Side-chain replacements in a nanobody modelled against a Hexamita inflata rhodanese domain-containing protein

The surface covered by the binder is a patch of the target where a short helix, two strands and several loops come together. It offers aliphatic and aromatic side chains, exposed backbone groups and charges of both signs. The target is a rhodanese domain-containing protein from Hexamita inflata, and the sequence used may be a single domain of it. The binder is a 116-residue nanobody (VHH). All structures and binding effects described here are predicted by computation, and none is measured in the laboratory.

Target sequence: MQYIDPEDIAKYPQALVIDVRDSDYNVDGHLKRSINIPIARLRDHENLMKIEQFNTIICFCQMSKQRGPYAAQLIKSLYPKKEVYVVSYGYTNIKQSIPDECSEEKFE

Starting nanobody sequence: EVQLQASGGGLVQAGGSLRLSCAASRSISDFFTMGWYRQAPGKQRELVASIFSNGNTNYPDSVKGRFAISRDNAENTVYLQMNSLKPEDTAVYYCNTEDFGQRNFWGQGTQVTVSS

Predicted starting complex, target first:
């Protein structure tokens, strides 16, 4: 499992950044550049088609202790040639480290 | 709110070319996907081309090699270059965007008619 810091996300401008939070998504905001795909939806055809288009995938959840690493492992098992990273300590760390890249906007 | 203005349709003979444009009311860097769909009378709307935030493109087999999607971030515009047009390409063409919250926005259609 490869972990990166929030500041390192900018090193991968071509990556798909996936926030896998569920009911806890966007309670305290979100990373602007991320797309929300809850872990239960990762295998949906629509979401796999999106993931397939990107050579580098960056995953996180609230703390990156369970859901984030599981999402990364699943994606790596389905697409072994992709580079897959997890953001250390998840959205909690993202909000602290790169707050200007975050938003409180609700998508409904 | 996103407004999309499609233009560039018209009447063209088979074998000809057209270029469609879709101007967005805000920065196209805000979108995860932009694309073109078409609908002929009595048929379901179908994907024609899509471009993702990383620049990757996707086409169905029916247009692959003939159509090319591109974007110009400075002009907030997405293009569809259509070459080697066939009568079966006759349809209303719609542009579409999907933002990072997975909300979809649609433009007004532009008619493309390919005569034999």
């Amino acid at each position: 499992m490869q972990y990166i810091d929030p500041e390192d996300i900018a090193k991968y401008p071509q990556a798909l950044v996936i926030d896998v939070r569920d009911s806890d998504y966007n309670v305290d905001g979100h990373l602007k550049r991320s797309i929300n795909i809850p872990i239960a939806r990762l295998r949906d055809h629509e979401n796999l088609m999106k993931i397939e288009q990107f050579n580098t995938i960056i995953c996180f959840c609230q703390m990156s202790k369970q859901r984030g690493p599981y999402a990364a492992q699943l994606i790596k098992s389905l697409y072994p040639k992709k580079e897959v990273y997890v953001v250390s300590y998840g959205y909690t760390n993202i909000k602290q480290s790169i707050p200007d890249e975050c938003s409180e906007e609700k998508f409904e | 709110e996103v407004q999309l203005q499609a233009s560039g349709g018209g009447l063209v003979q088979a074998g000809g070319s057209l270029r469609l444009s879709c101007a967005a009311s805000r920065s196209i860097s805000d979108f995860f996907t932009m694309g073109w769909y078409r609908q002929a009378p009595g048929k379901q709307r179908e994907l024609v081309a899509s471009i993702f935030s990383n620049g990757n493109t996707n086409y169905p087999d029916s247009v692959k090699g003939r159509f090319a999607i591109s974007r110009d971030n400075a002009e907030n515009t997405v293009y569809l270059q259509m070459n080697s047009l066939k009568p079966e390409d006759t349809a209303v063409y719609y542009c579409n965007t999907e933002d990072f919250g997975q909300r979809n926005f649609w433009g007004q259609g532009t008619q493309v008619t390919v005569s034999s």

Residues are numbered sequentially along each chain, without an antibody numbering scheme. In the starting model, binder Phe32 in CDR1 lies against target Leu16, Ile35, Lys50 and Phe54. In CDR2, binder Phe52 rests on target Gln53 and Phe54, and binder Asn54 touches target Gln14 and Phe54. Binder Asn54 and Asn56 both hydrogen-bond to the backbone of target Gln53.

CDR3 forms salt bridges from binder Glu98 to target Lys50 and from binder Arg103 to target Glu105, and the arginine also leans on target Phe107. Binder Phe100 meets target Arg33, while binder Gln102 touches target Ile35 and hydrogen-bonds to target Lys50 and the backbone of target Asn36. Every replacement is made in the binder. Each mutant is built on and compared with the reference, meaning the best design so far, which is initially the starting sequence.

The mutant p.Glu98Met is a much poorer predicted binder than the reference. The original CDR3 glutamate pairs with Lys50 on the target helix, whereas the methionine mutant cannot be placed on the target with confidence. Methionine has a similar reach but no charge, so the likely cost is a lysine left without its counter-ion. The reference is unchanged.

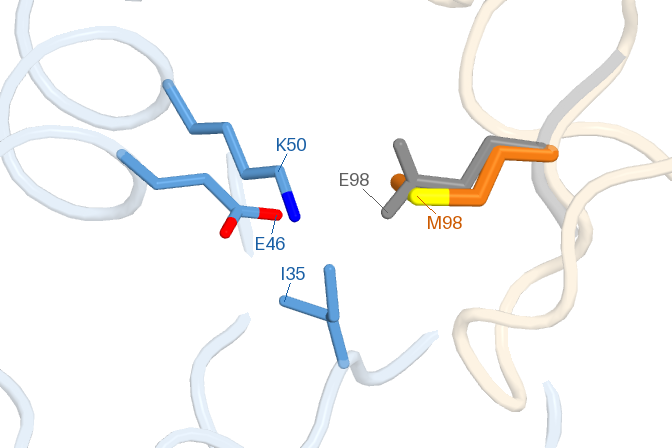
p.Glu98Met laid onto the reference pose near target Ile35, Glu46 and Lys50, with the old side chain in gray, the new one in orange and target residues in blue. These views use one predicted model apiece and draw its polar contacts as dashes; the discussion ignores those that don't recur across predictions.

With p.Arg103Leu, predicted affinity falls sharply. Arginine at this CDR3 position does two jobs on a loop near the target's C terminus, pairing with Glu105 and lying against Phe107. Leucine is greasy enough for an aromatic neighbour, but it is shorter and offers nothing to a carboxylate, which may be why no reliable pose emerges. Arg103 is retained.

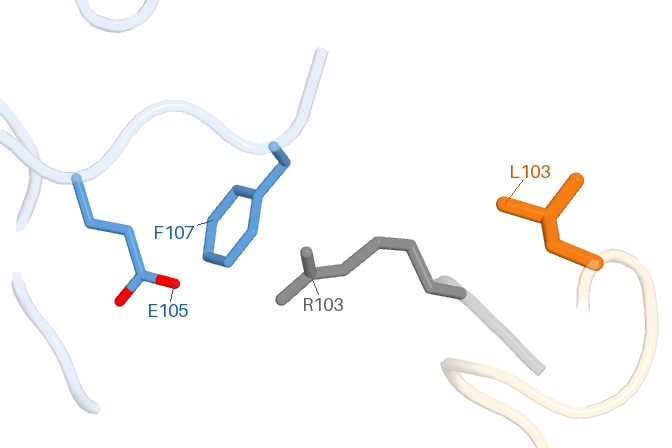
p.Arg103Leu laid onto the reference pose, with target Glu105 and Phe107.

At the same position, p.Arg103Tyr is predicted to bind worse than the reference, though the drop is smaller than with leucine. A tyrosine ring could in principle stack on target Phe107, but the pose is again too uncertain to assign contacts. Neither replacement can form the salt bridge to target Glu105, suggesting that the positive charge matters. The arginine stays.

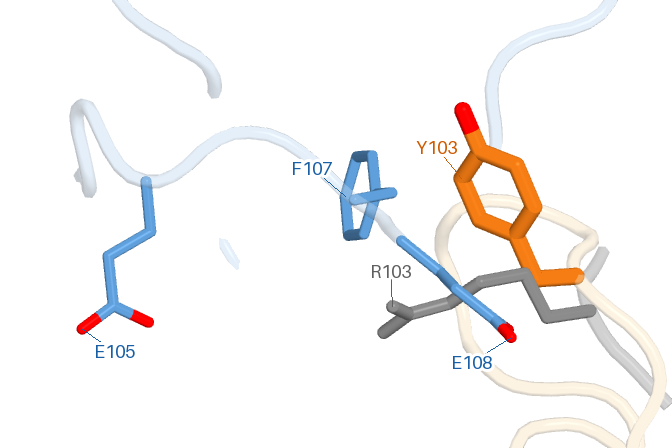
p.Arg103Tyr, with target Glu105, Phe107 and Glu108.

The replacement p.Gly101Arg gives a predicted loss. In the reference this CDR3 glycine only grazes target Phe107, and the arginine mutant has no dependable binding geometry. Glycine takes little room and permits backbone angles that other residues resist, so a long side chain may crowd the interface or reshape the loop. The contacts do not distinguish these explanations, and Gly101 is kept.

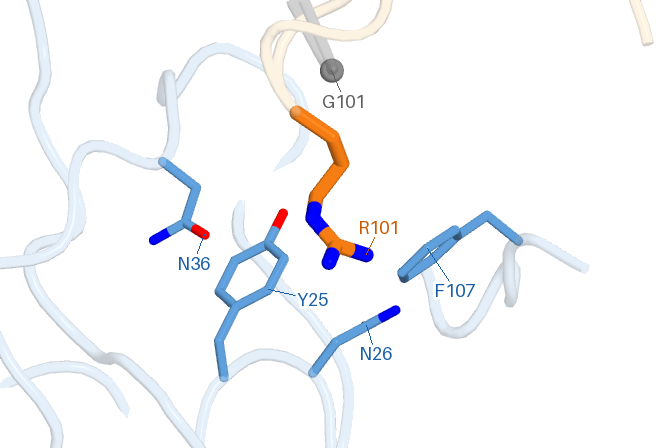
p.Gly101Arg, with target Tyr25, Asn26, Asn36 and Phe107.

The mutant p.Ser53Phe is a better predicted binder. The small CDR2 serine hardly reaches target Phe54, whereas the new phenylalanine packs against it. Added contact between aromatic rings at this loop of the target is a plausible source of the improvement. Elsewhere, binder Gln102 gives up its contact with target Ile35 and its hydrogen bond to target Lys50, so these appear dispensable here. This mutant becomes the reference.

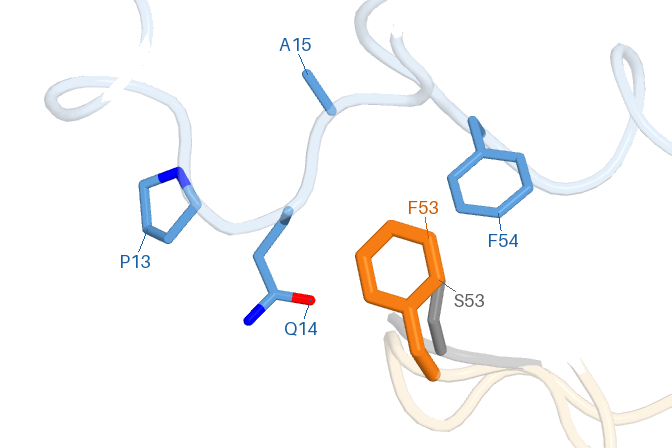
p.Ser53Phe, with target Pro13, Gln14, Ala15 and Phe54.

Adding p.Thr33Ser yields a design that is superior by the score. Neither threonine nor serine at this CDR1 position makes a lasting contact with the target. The only change seen at the interface is that binder Phe52 no longer touches target Lys50, as it does in the reference. Removing a methyl group might let the neighbouring loops settle differently, but the contacts do not explain the gain. The reference is now p.Thr33Ser/p.Ser53Phe.

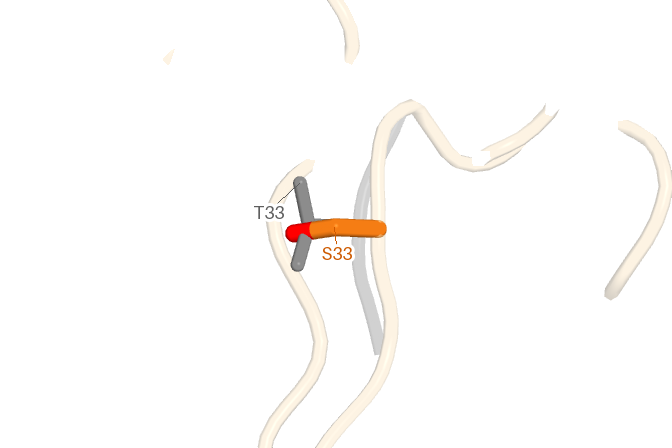
p.Thr33Ser, with no target residue close enough to be drawn.

Predicted affinity is essentially unchanged by p.Phe32Leu. The CDR1 phenylalanine spans target Leu16, Ile35, Lys50 and Phe54, while the smaller leucine reaches only Ile35 and Lys50. At the same time, binder Gln102 recovers its contact with target Ile35 and its hydrogen bond to target Lys50, which may offset the reduced coverage. A hydrophobic side chain without a ring thus seems adequate here. With no advantage shown, the reference keeps Phe32.

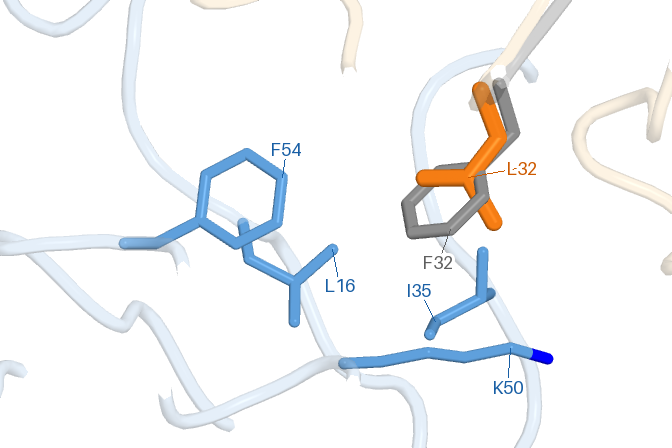
p.Phe32Leu, with target Leu16, Ile35, Lys50 and Phe54.

The mutant p.Asn56Gln is predicted to bind far worse. Both the original CDR2 asparagine and the glutamine hydrogen-bond to the backbone of target Gln53, so the contacts do not account for the difference. The extra methylene may make the same bond harder to form without strain, although this is conjecture. Keeping a functional group is evidently no guarantee of keeping the predicted affinity. Asn56 remains.

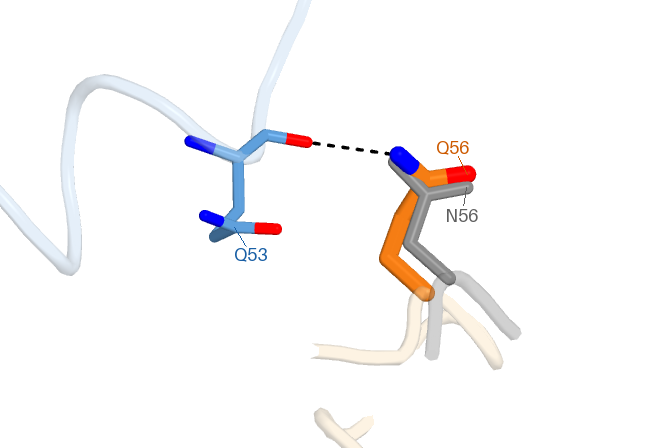
p.Asn56Gln, with target Gln53.

A large predicted loss follows p.Phe53Thr. Where the binder's phenylalanine rests on target Phe54, threonine makes only glancing contact, much as the original serine does. CDR3 also shifts: binder Phe100 gains contact with target Ser34 and a backbone-to-backbone hydrogen bond with target Asn36, and binder Gln102 returns to target Ile35. Binder Arg103, however, loses its salt bridge to target Glu105. The new contacts apparently cannot make up for the missing ring and ion pair, and Phe53 is retained.

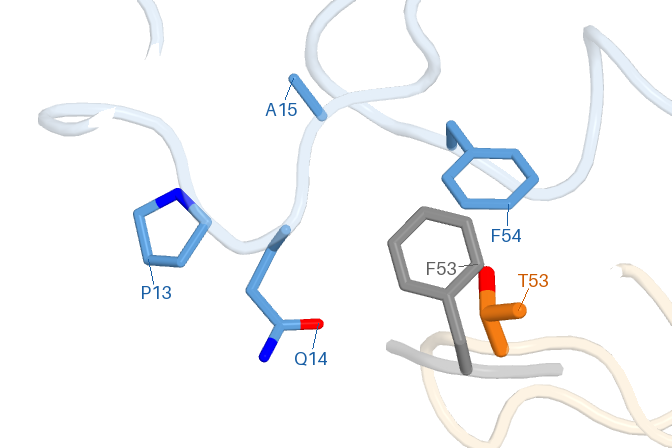
p.Phe53Thr, with target Pro13, Gln14, Ala15 and Phe54.

The mutant p.Phe32Asp is greatly inferior by the score. The phenylalanine's contacts with target Leu16, Ile35, Lys50 and Phe54 give way to a model with no trustworthy pose. Although aspartate might seem a partner for the lysine, it would put a short, charged group against a mostly nonpolar surface, where shedding water is costly. Together with the tolerated leucine, this suggests that binder position 32 needs hydrophobic character. The replacement is discarded.

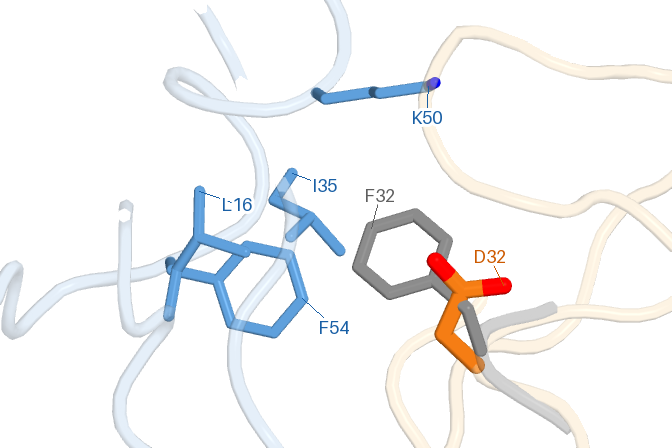
p.Phe32Asp laid onto the reference pose, with target Leu16, Ile35, Lys50 and Phe54.

When p.Glu98Met is made in the current reference, predicted affinity again falls steeply. The glutamate still pairs with target Lys50 in this background, and the methionine mutant once more lacks a reliable placement. The replacements acquired in CDR1 and CDR2 therefore do not seem to relieve the dependence on this salt bridge. Glu98 is kept.

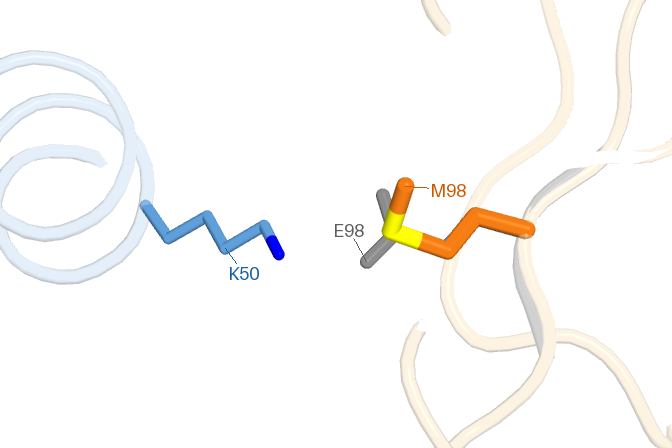
p.Glu98Met laid onto the reference pose, with target Lys50.

The replacement p.Asn104His brings a predicted gain. This CDR3 residue follows binder Arg103, and it has no persistent contact with the target as either asparagine or histidine. An indirect effect on the shape of the loop is possible, but the contacts offer no explanation. The histidine is carried forward, making the reference p.Thr33Ser/p.Ser53Phe/p.Asn104His.

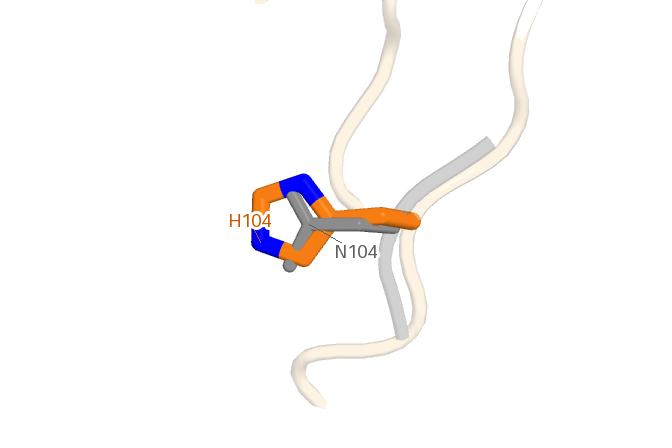
p.Asn104His, with no target residue near enough to be shown.

The mutant p.Glu98Gln is a far poorer predicted binder. Glutamine keeps nearly the shape of glutamate, but the salt bridge to target Lys50 becomes a hydrogen bond from a neutral amide. The interface also rearranges. Binder Phe52 trades target Met49, which it touches in the current reference, for target Lys50, and binder Gly101 forms backbone hydrogen bonds with the backbone of target Ser34 and Asn36. Binder Asn54 leaves target Gln14, and binder Gln102 loses its bond to target Asn36.

Since both methionine and glutamine fare badly at binder position 98, the negative charge is probably what counts, and neither length nor hydrogen bonding stands in for it. The reference retains the glutamate.

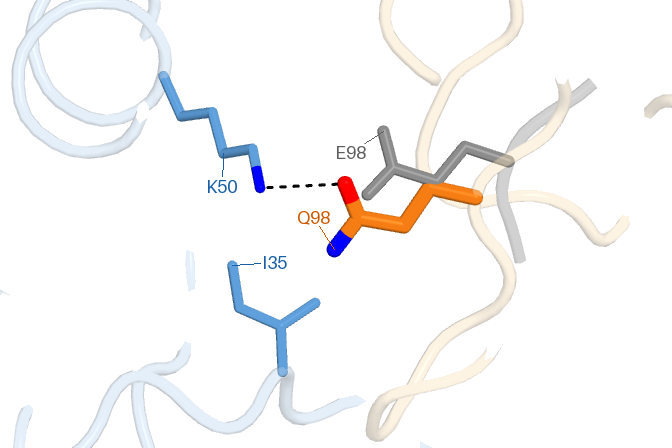
p.Glu98Gln, with target Ile35 and Lys50.

Predicted affinity drops heavily with p.Phe52Gln. In the reference, this CDR2 ring lies across Met49 and Gln53 of the target helix and the adjoining Phe54. With glutamine, the complex cannot be modelled with confidence. A flexible polar side chain is presumably a weak substitute for a broad, flat nonpolar face at this site, and the replacement is not adopted.

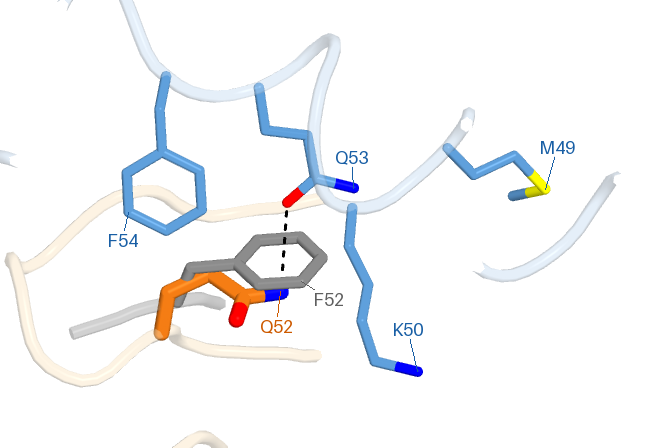
p.Phe52Gln, with target Met49, Lys50, Gln53 and Phe54.

The shorter amide in p.Phe52Asn is also predicted to bind much worse. Asparagine hydrogen-bonds to target Gln53 and still touches target Phe54, but it does not reach target Met49. Binder Gln102 regains its hydrogen bond to target Lys50, while binder Phe53 loses a contact with target Gln14 and binder Asn54 loses its bond to the backbone of target Gln53. Both amide mutants suggest that the ring supplies packing that polar contacts cannot replace, and it may also position its CDR2 neighbours. Phe52 stays.

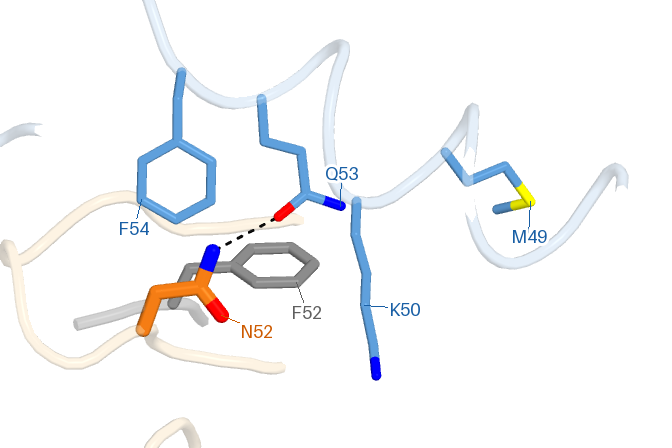
p.Phe52Asn, with target Met49, Lys50, Gln53 and Phe54.

In the reference carrying His104, p.Phe53Thr again produces a large predicted loss. The binder's phenylalanine here touches both target Gln14 and Phe54, whereas threonine merely brushes Phe54. Binder Asp99 gains contact with target Phe107, and binder Phe100 again picks up target Ser34 and a backbone hydrogen bond with target Asn36. As before, the salt bridge from binder Arg103 to target Glu105 disappears. The repeated pattern suggests that the ring in CDR2 also influences how CDR3 sits, and the reference is unchanged.

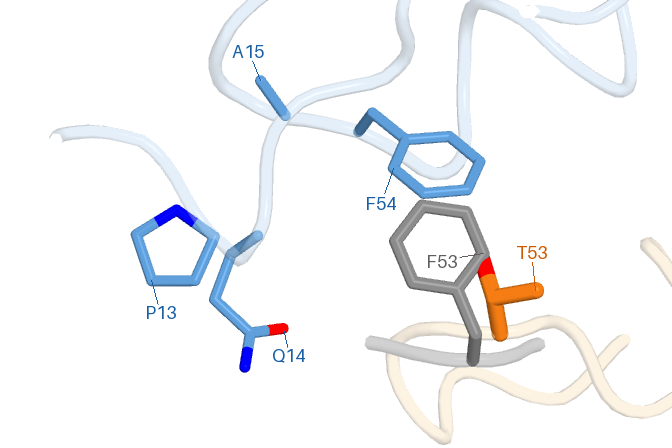
p.Phe53Thr in the His104 background, with target Pro13, Gln14, Ala15 and Phe54.

The best design overall is p.Thr33Ser/p.Ser53Phe/p.Asn104His. It is a far better predicted binder than the starting nanobody, and its interface is modelled with confidence. Of its replacements, only Phe53 makes steady contact with the target.

Final nanobody sequence: EVQLQASGGGLVQAGGSLRLSCAASRSISDFFSMGWYRQAPGKQRELVASIFFNGNTNYPDSVKGRFAISRDNAENTVYLQMNSLKPEDTAVYYCNTEDFGQRHFWGQGTQVTVSS

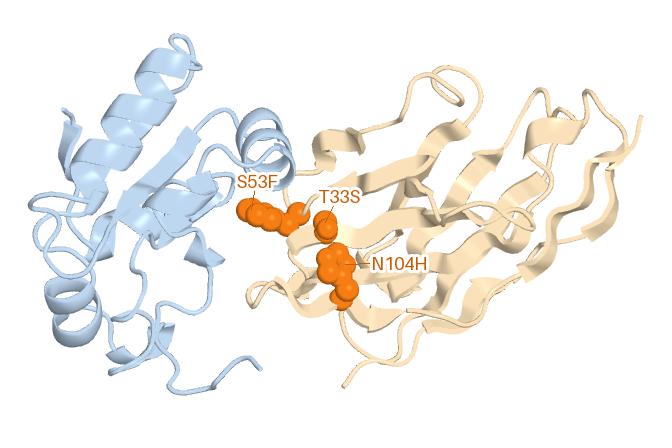
The whole final complex, with the target in pale blue, the binder in pale orange and the side chains that differ from the start as orange spheres.

For this target, the predictions favor a hydrophobic cluster around target Phe54, supported by complementary charges in CDR3. Binder positions 52 and 53 do best with phenylalanine among the residues tried, the former covering target Met49, Gln53 and Phe54 and the latter target Gln14 and Phe54. Binder position 32 needs a nonpolar side chain facing target Ile35 and Lys50, with phenylalanine and leucine about equal. Binder Glu98 should keep its negative charge opposite target Lys50, and binder Arg103 its positive charge beside target Glu105 and Phe107. Asparagine is preferred at binder position 56, against the backbone of target Gln53.

The predictions also favor binder Ser33 and His104, for reasons the contacts do not reveal. They disfavor neutralizing either salt bridge, putting polar or charged side chains into the hydrophobic cluster, lengthening binder Asn56 to glutamine, and replacing binder Gly101 with arginine.